# Reshaping a minibinder against an Aspergillus mitochondrial protein

This site on a mitochondrial protein from Aspergillus poses a mixed chemical problem. Tryptophans, a phenylalanine and aliphatic side chains offer nonpolar surface to cover, but beside them lie lysines, an arginine and backbone groups that need water or a polar partner. A binder has to accommodate both.

The target, possibly one domain of the full protein: MKVFSSTCTFDYSWEEVSTANWRKYSPWNDKSTHVVAVDTLSRTVDPETGILRTERLITCDQSVPQWVISLFGGSATSHVYEISYVDPNSKKVTMCSTNLTWSNVLSVRETVVYRPSASTPSSTTEFNQEAKITALCGGWQKIKNKVEEASVERFSQNAKRGREGFEAVLEMSRRVFSEQRERETNTA

The starting minibinder, 65 residues with three helices: NESEEEKKRIREKIIDLLKALIKENEGKDPVFVSLLKDILEAAENADDSSFERVKKIVVAILYYL

Here is the predicted structure of the unmutated complex.
């Protein structure tokens, strides 16, 4: 098992981040074009805590040759399972995801947390990301270790692109709200 | 035994894929190239049971790398 971890700060309030997060897979995000479907499996609010729990299935395109698919079985797509928790009282968004496709060969488990930053909690949001990557392909331990190492490196590169895409969603969301507010003010 | 010719064809395809991936990524991704070279060596030296492990590893690199 190898672990990737990353922290950064978005110059957006937690309210902006939690709202924009629902559009993470939308066309506003030009870094998510490999995502071809997002299906909400459940959405419930805990009546005692107010915590919103959402289960989603994310379907991604893969560039896998057809003869490989025929040989091993499977699909030209992959699936990721995601559970999210939005806690409005503690101002915390938690997102947990795991790959479903070939998870008996490579396990990728990700946890992302968004909270108001300690320094400027009304205007900025702290992002904490951890991914646990385990190769389960058995046999050659050296190759298994290198699969994990290469996977962490690829995850790191994809995580950077993912943050850039989410920044674009945040910027678009802020612009839309700003335009709406201006229209409402101007009609007074 | 009719699968013996198929096994040989599949082995050749996987070896050719690995060589193509090495060529494509050489000079760009040294960790990935090092992995691909180790997988290629394993694939070239594998018996039938060891080659099933190579297939699983190749699946991992195609879907996630």

All structures here are computed rather than measured, as is every verdict on whether a mutation helps, harms or maintains binding.

Binder helix 1 rests against target W67 and L71, and helix 2 follows the target helix bearing K142 and K146. Helix 3 runs from target W140 past F72 and W102, bringing the binder's last residue to target R154. Each trial mutates the incumbent, the best binder so far, and is compared with it.

## Trial 1: K56R

K56R scores level with the starting design. The lysine, on helix 3, only grazes target V105 and C137, whereas arginine settles against V105. The charge is conserved, and the closer contact brings no evident benefit, so the starting design remains the incumbent.

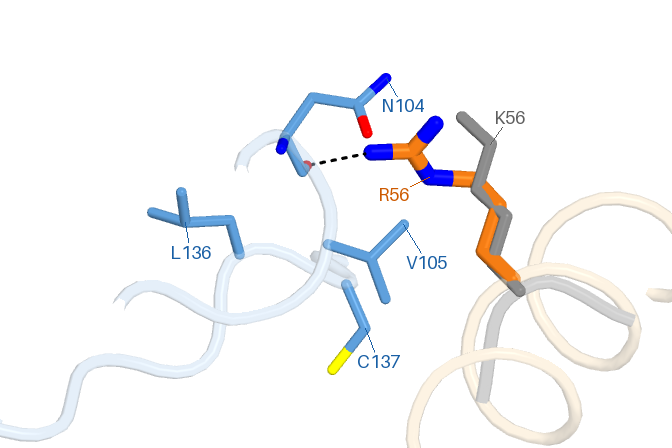
K56R beside target V105 and C137, with the old side chain gray, the new one orange and target residues blue. Throughout, dashed lines are the polar contacts of just the one model drawn; the text counts only contacts that most of the models share.

## Trial 2: L17Y/L35F/I39R/R53P

L17Y/L35F/I39R/R53P is predicted to destabilize the complex severely. In the incumbent, L17 meets target W67, L35 and I39 cover target I143, K146 and V147, and R53 lies against target G139 and W140. The variant cannot be placed reliably, so its contacts are unknown. Proline may disrupt helix 3, and arginine may bring charge into a nonpolar contact, but neither is tested alone.

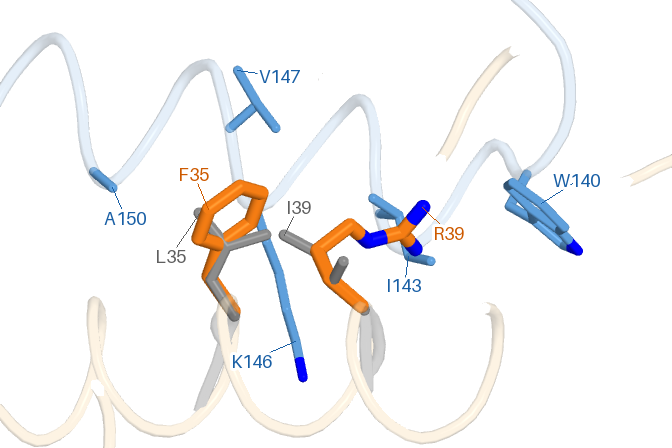
L35F and I39R, overlaid on the incumbent's pose, near target W140, I143, K146 and V147.

## Trial 3: L17V/F32L/A42G/R53H

L17V/F32L/A42G/R53H scores far below the incumbent. Valine still reaches target W67, and binder position 32 has no steady partner before or after. Target W140, however, loses cover: binder G42 only brushes it, and H53 and S50 do not engage it. This exposure may explain the loss, as may glycine's tendency to loosen helices.

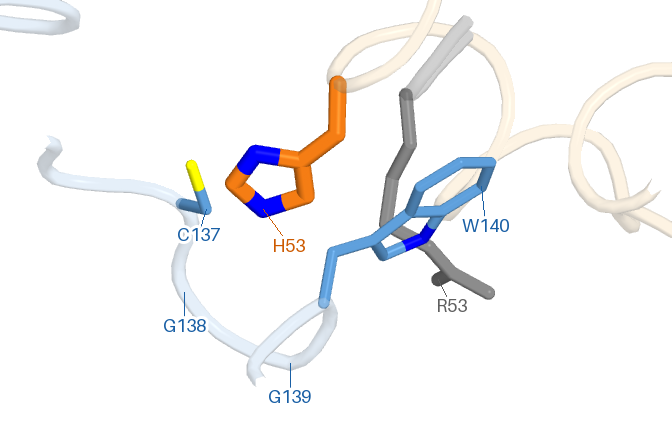
R53H beside target C137, G138, G139 and W140.

## Trial 4: K13R

With K13R, predicted binding is essentially unchanged. Both long, positive side chains reach from helix 1 to target W67, apparently doing the same job. The incumbent keeps its lysine.

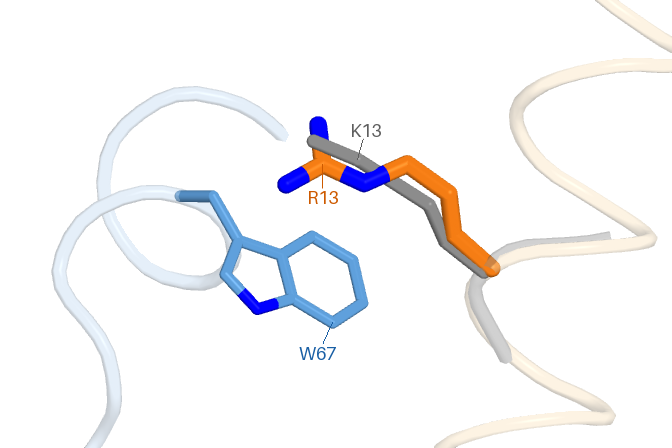
K13R beside target W67.

## Trial 5: D38E/K56R/Y64N/L65F

D38E/K56R/Y64N/L65F is predicted to strengthen binding and becomes the incumbent. At the binder's tip, F65 retains leucine's contacts with target A150, S151 and R154 and adds target L106. Binder N64 preserves tyrosine's hydrogen bonds to target N99 and the T101 backbone with a smaller side chain. On helix 2, E38 keeps the salt bridge to target K142 but gives up the one to K146, while binder R56 meets target W102 and V105.

A compact polar residue followed by an aromatic ring plausibly fits this end of the site better. Credit cannot be assigned, though, since only K56R has been tried alone, with no clear effect.

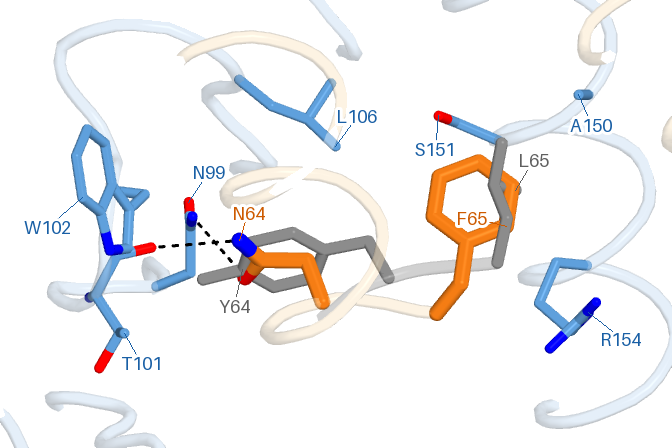
L65F and Y64N among target N99, T101, L106, A150, S151 and R154.

## Trial 6: I14L

The predicted effect of I14L is neutral. Either isomer gives helix 1 a nonpolar contact with target W67. Elsewhere, the backbone of binder Y63 gains a hydrogen bond to target Q62, and binder K55 parts from target F72. The mutation is not kept.

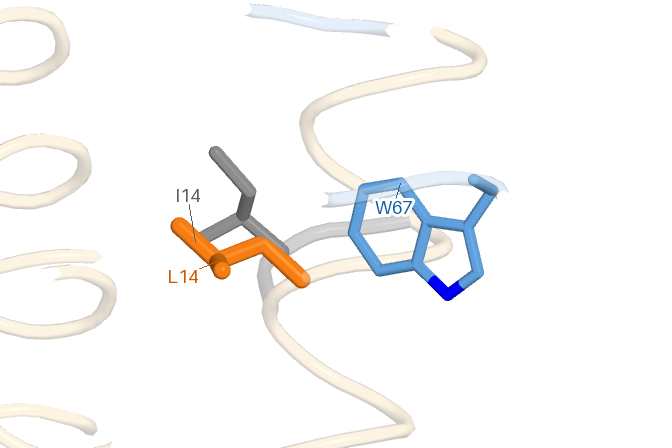
I14L beside target W67.

## Trial 7: L17Y/L35I/L62F/F65A

With L17Y/L35I/L62F/F65A, the modelled interaction gets much weaker. The binder shifts: F62 meets target P65, W67 and V68, while binder K13 and I14 lose W67, though Y17 still touches it. Binder I35 lets go of target V147 and A150, and A65 leaves the ring's former site for target V108 and N158. Adding bulk at position 62 while removing it at 65 may unseat helix 3.

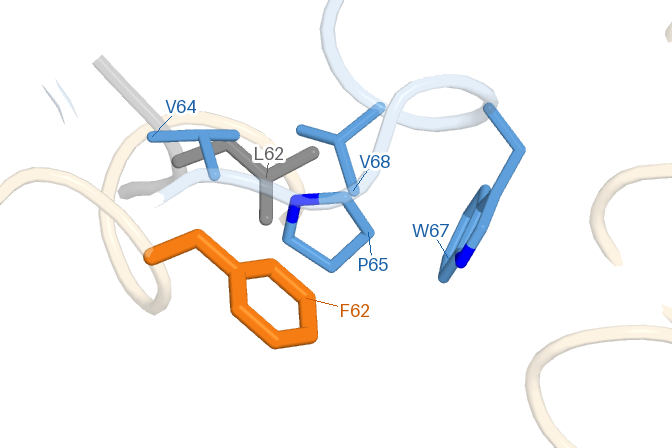
L62F near target V64, P65, W67 and V68.

## Trial 8: Y63E

Y63E is predicted to weaken binding sharply. Near the end of helix 3, tyrosine lies among target V64, S75, T77, T101 and W102 and hydrogen-bonds to the S75 backbone. Glutamate yields no trustworthy arrangement of the complex. This single mutation suggests that a carboxylate, costly to remove from water, cannot replace a broad ring with a hydrogen-bond donor at its tip.

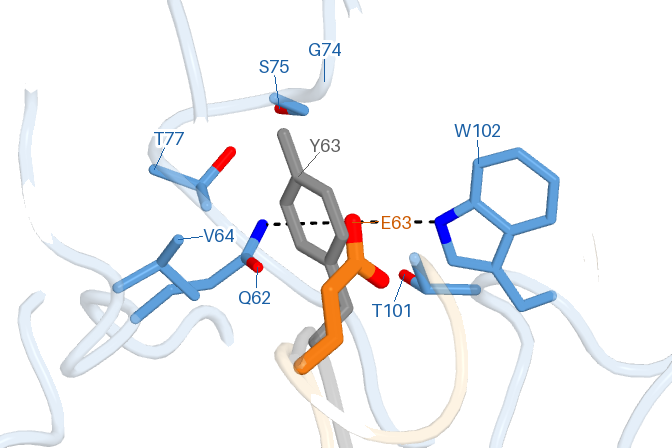
Y63E among target V64, S75, T77, T101 and W102.

## Trial 9: V54R

V54R has a strongly negative predicted effect. Arginine still touches target W140, but its helix 3 neighbours suffer: S50 and R53 lose that tryptophan, and R56 loses target V105. A long, charged side chain probably crowds a place where compact valine fits.

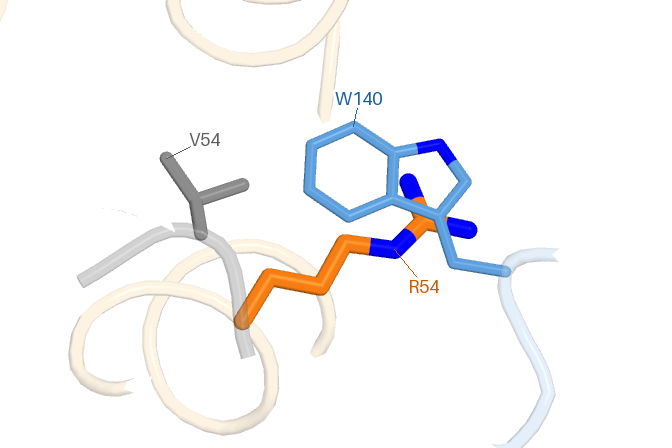
V54R beside target W140.

## Trial 10: V31H/R56M/L62K/F65T

V31H/R56M/L62K/F65T scores below the incumbent by a wide margin. Its placement is too uncertain to describe new contacts. Lysine puts a charge where leucine met target V64 and V68, and threonine removes the ring beside target L106 and R154. Either could be costly, as could the accompanying changes facing target E149, A150, W102 and V105.

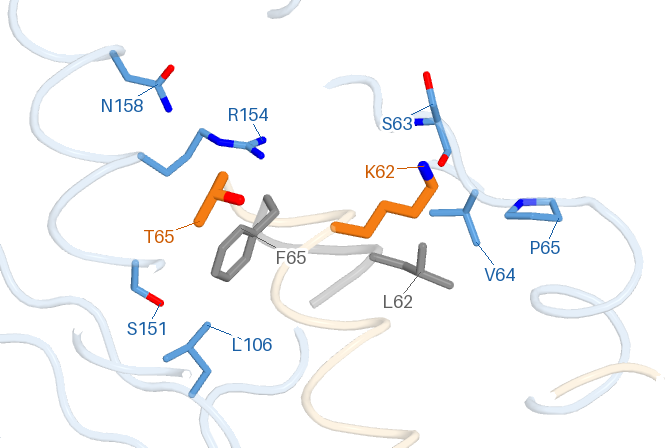
F65T and L62K, overlaid on the incumbent's pose, near target V64, P65, L106 and R154.

## Trial 11: L17Y/L35I/E38D/N64D

L17Y/L35I/E38D/N64D is predicted to destabilize the complex greatly. Binder D64 loses the hydrogen bonds to target N99 and T101, perhaps because aspartate, though shaped like asparagine, has no side-chain donor. Binder D38 pairs with target K146 instead of K142, and binder I35 loses target V147. On helix 1, Y17 spreads onto target P65 and V68 without rescuing the combination.

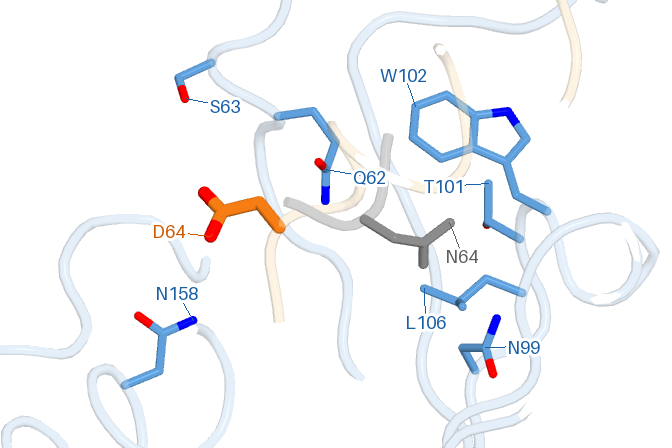
N64D near target Q62, N99, T101 and L106.

## Trial 12: V59A

V59A makes the modelled interaction stronger, and the variant becomes the incumbent. Alanine touches target F72 and W102 just as valine does. Binder K55 gains target L71, while binder L35 loses target A150. The contacts alone do not explain the gain, but alanine favors helices and may let helix 3 sit more comfortably against the rings.

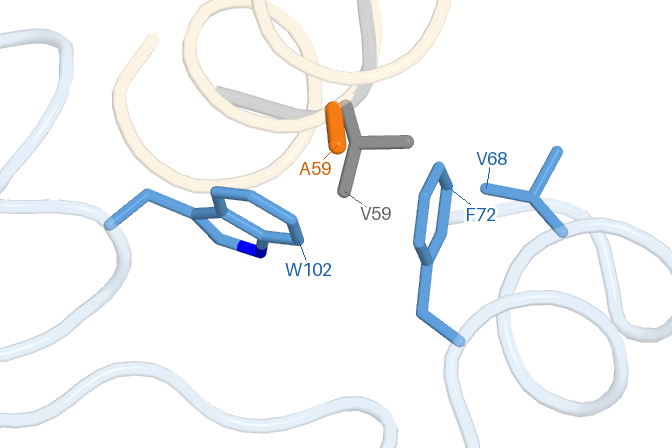
V59A beside target V68, F72 and W102.

## Trial 13: R53E/A59V/N64Y/F65L

The predicted effect of R53E/A59V/N64Y/F65L is large and negative. Binder E53 keeps arginine's contacts with target G138 and W140, and the other mutations restore starting residues. Binder Y64 retains the hydrogen bonds, but L65 misses target L106, and binder R56 and A60 lose target W102. Undoing earlier gains probably contributes, although the charge reversal cannot be separated from it.

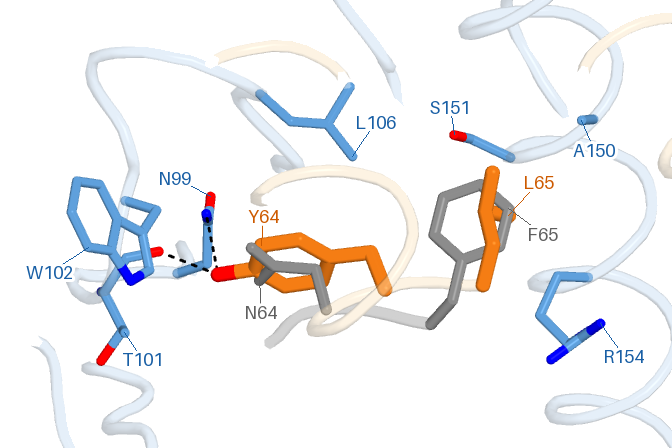
F65L and N64Y among target N99, T101, L106, A150 and R154.

## Trial 14: F32Q/I57F/Y63L/N64I

F32Q/I57F/Y63L/N64I scores far below the incumbent. Binder Q32 gains a hydrogen bond to the target A150 backbone, and binder F57 extends to target I143, K144 and V147. However, the nonpolar side chains now at 63 and 64 cannot hydrogen-bond to target S75, N99 or T101, and I64 moves toward target R154. The added contacts seem a poor exchange for these polar anchors.

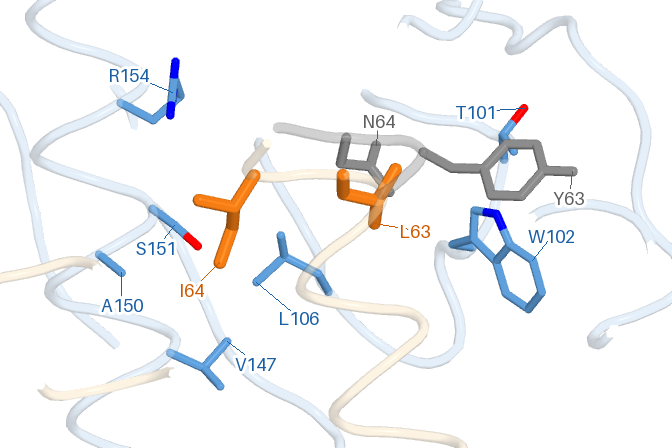
Y63L and N64I near target T101, W102, L106, A150 and R154.

## Trial 15: I10M/E38K/A60K/N64A

I10M/E38K/A60K/N64A is predicted to weaken binding drastically. No dependable structure of the complex emerges, so only the old contacts offer clues. E38K puts a like charge opposite target K142, A60K adds bulk and charge against target W102 and V105, and N64A removes the amide that bonds to target N99 and T101. I10M, facing target L71, is chemically milder.

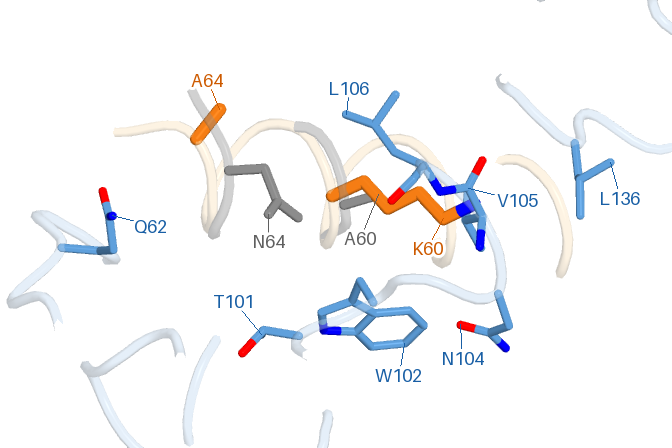
N64A and A60K, overlaid on the incumbent's pose, near target T101, W102, V105 and L106.

## The resulting design: D38E/K56R/V59A/Y64N/L65F

The best design combines the mutations of trials 5 and 12 and scores far above the start, with a confidently predicted interface.

Its sequence: NESEEEKKRIREKIIDLLKALIKENEGKDPVFVSLLKEILEAAENADDSSFERVKRIVAAILYNF

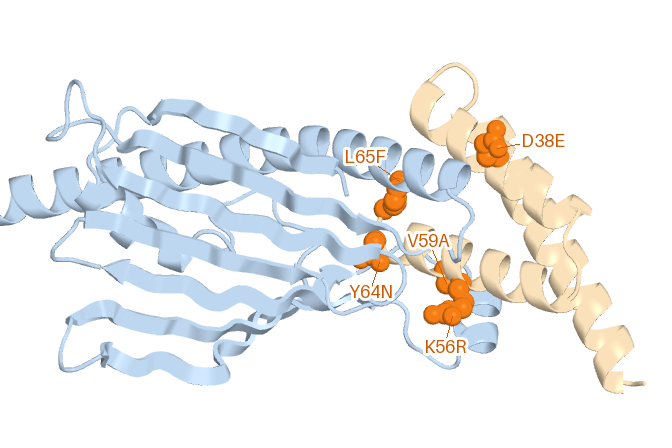
The final complex, with the target pale blue, the binder pale orange and side chains that differ from the start as orange spheres.

## What this target wants from a binder

The predictions favor an interface carried largely by helix 3 and the binder's tip. They favor tyrosine at 63, against target W102 and the S75 backbone, and small alanine at 59, against target F72 and W102. Asparagine at 64, bonding to target N99 and T101, and phenylalanine at 65, between target L106 and R154, also appear favorable, though that evidence comes from combined mutations.

Elsewhere, the better-scoring models surround target W140 with binder A42, S50, R53 and a compact, nonpolar V54, and offer target K142 an acid at binder position 38. Helix 1 covers target W67 and tolerates conservative changes at 13 and 14.

The predictions argue most directly against glutamate at 63 and arginine at 54. Less directly, they disfavor lysine at 38, 60 or 62, small residues at 65, loss of the hydrogen-bond donor at 64, and glycine or proline in the helices near target W140.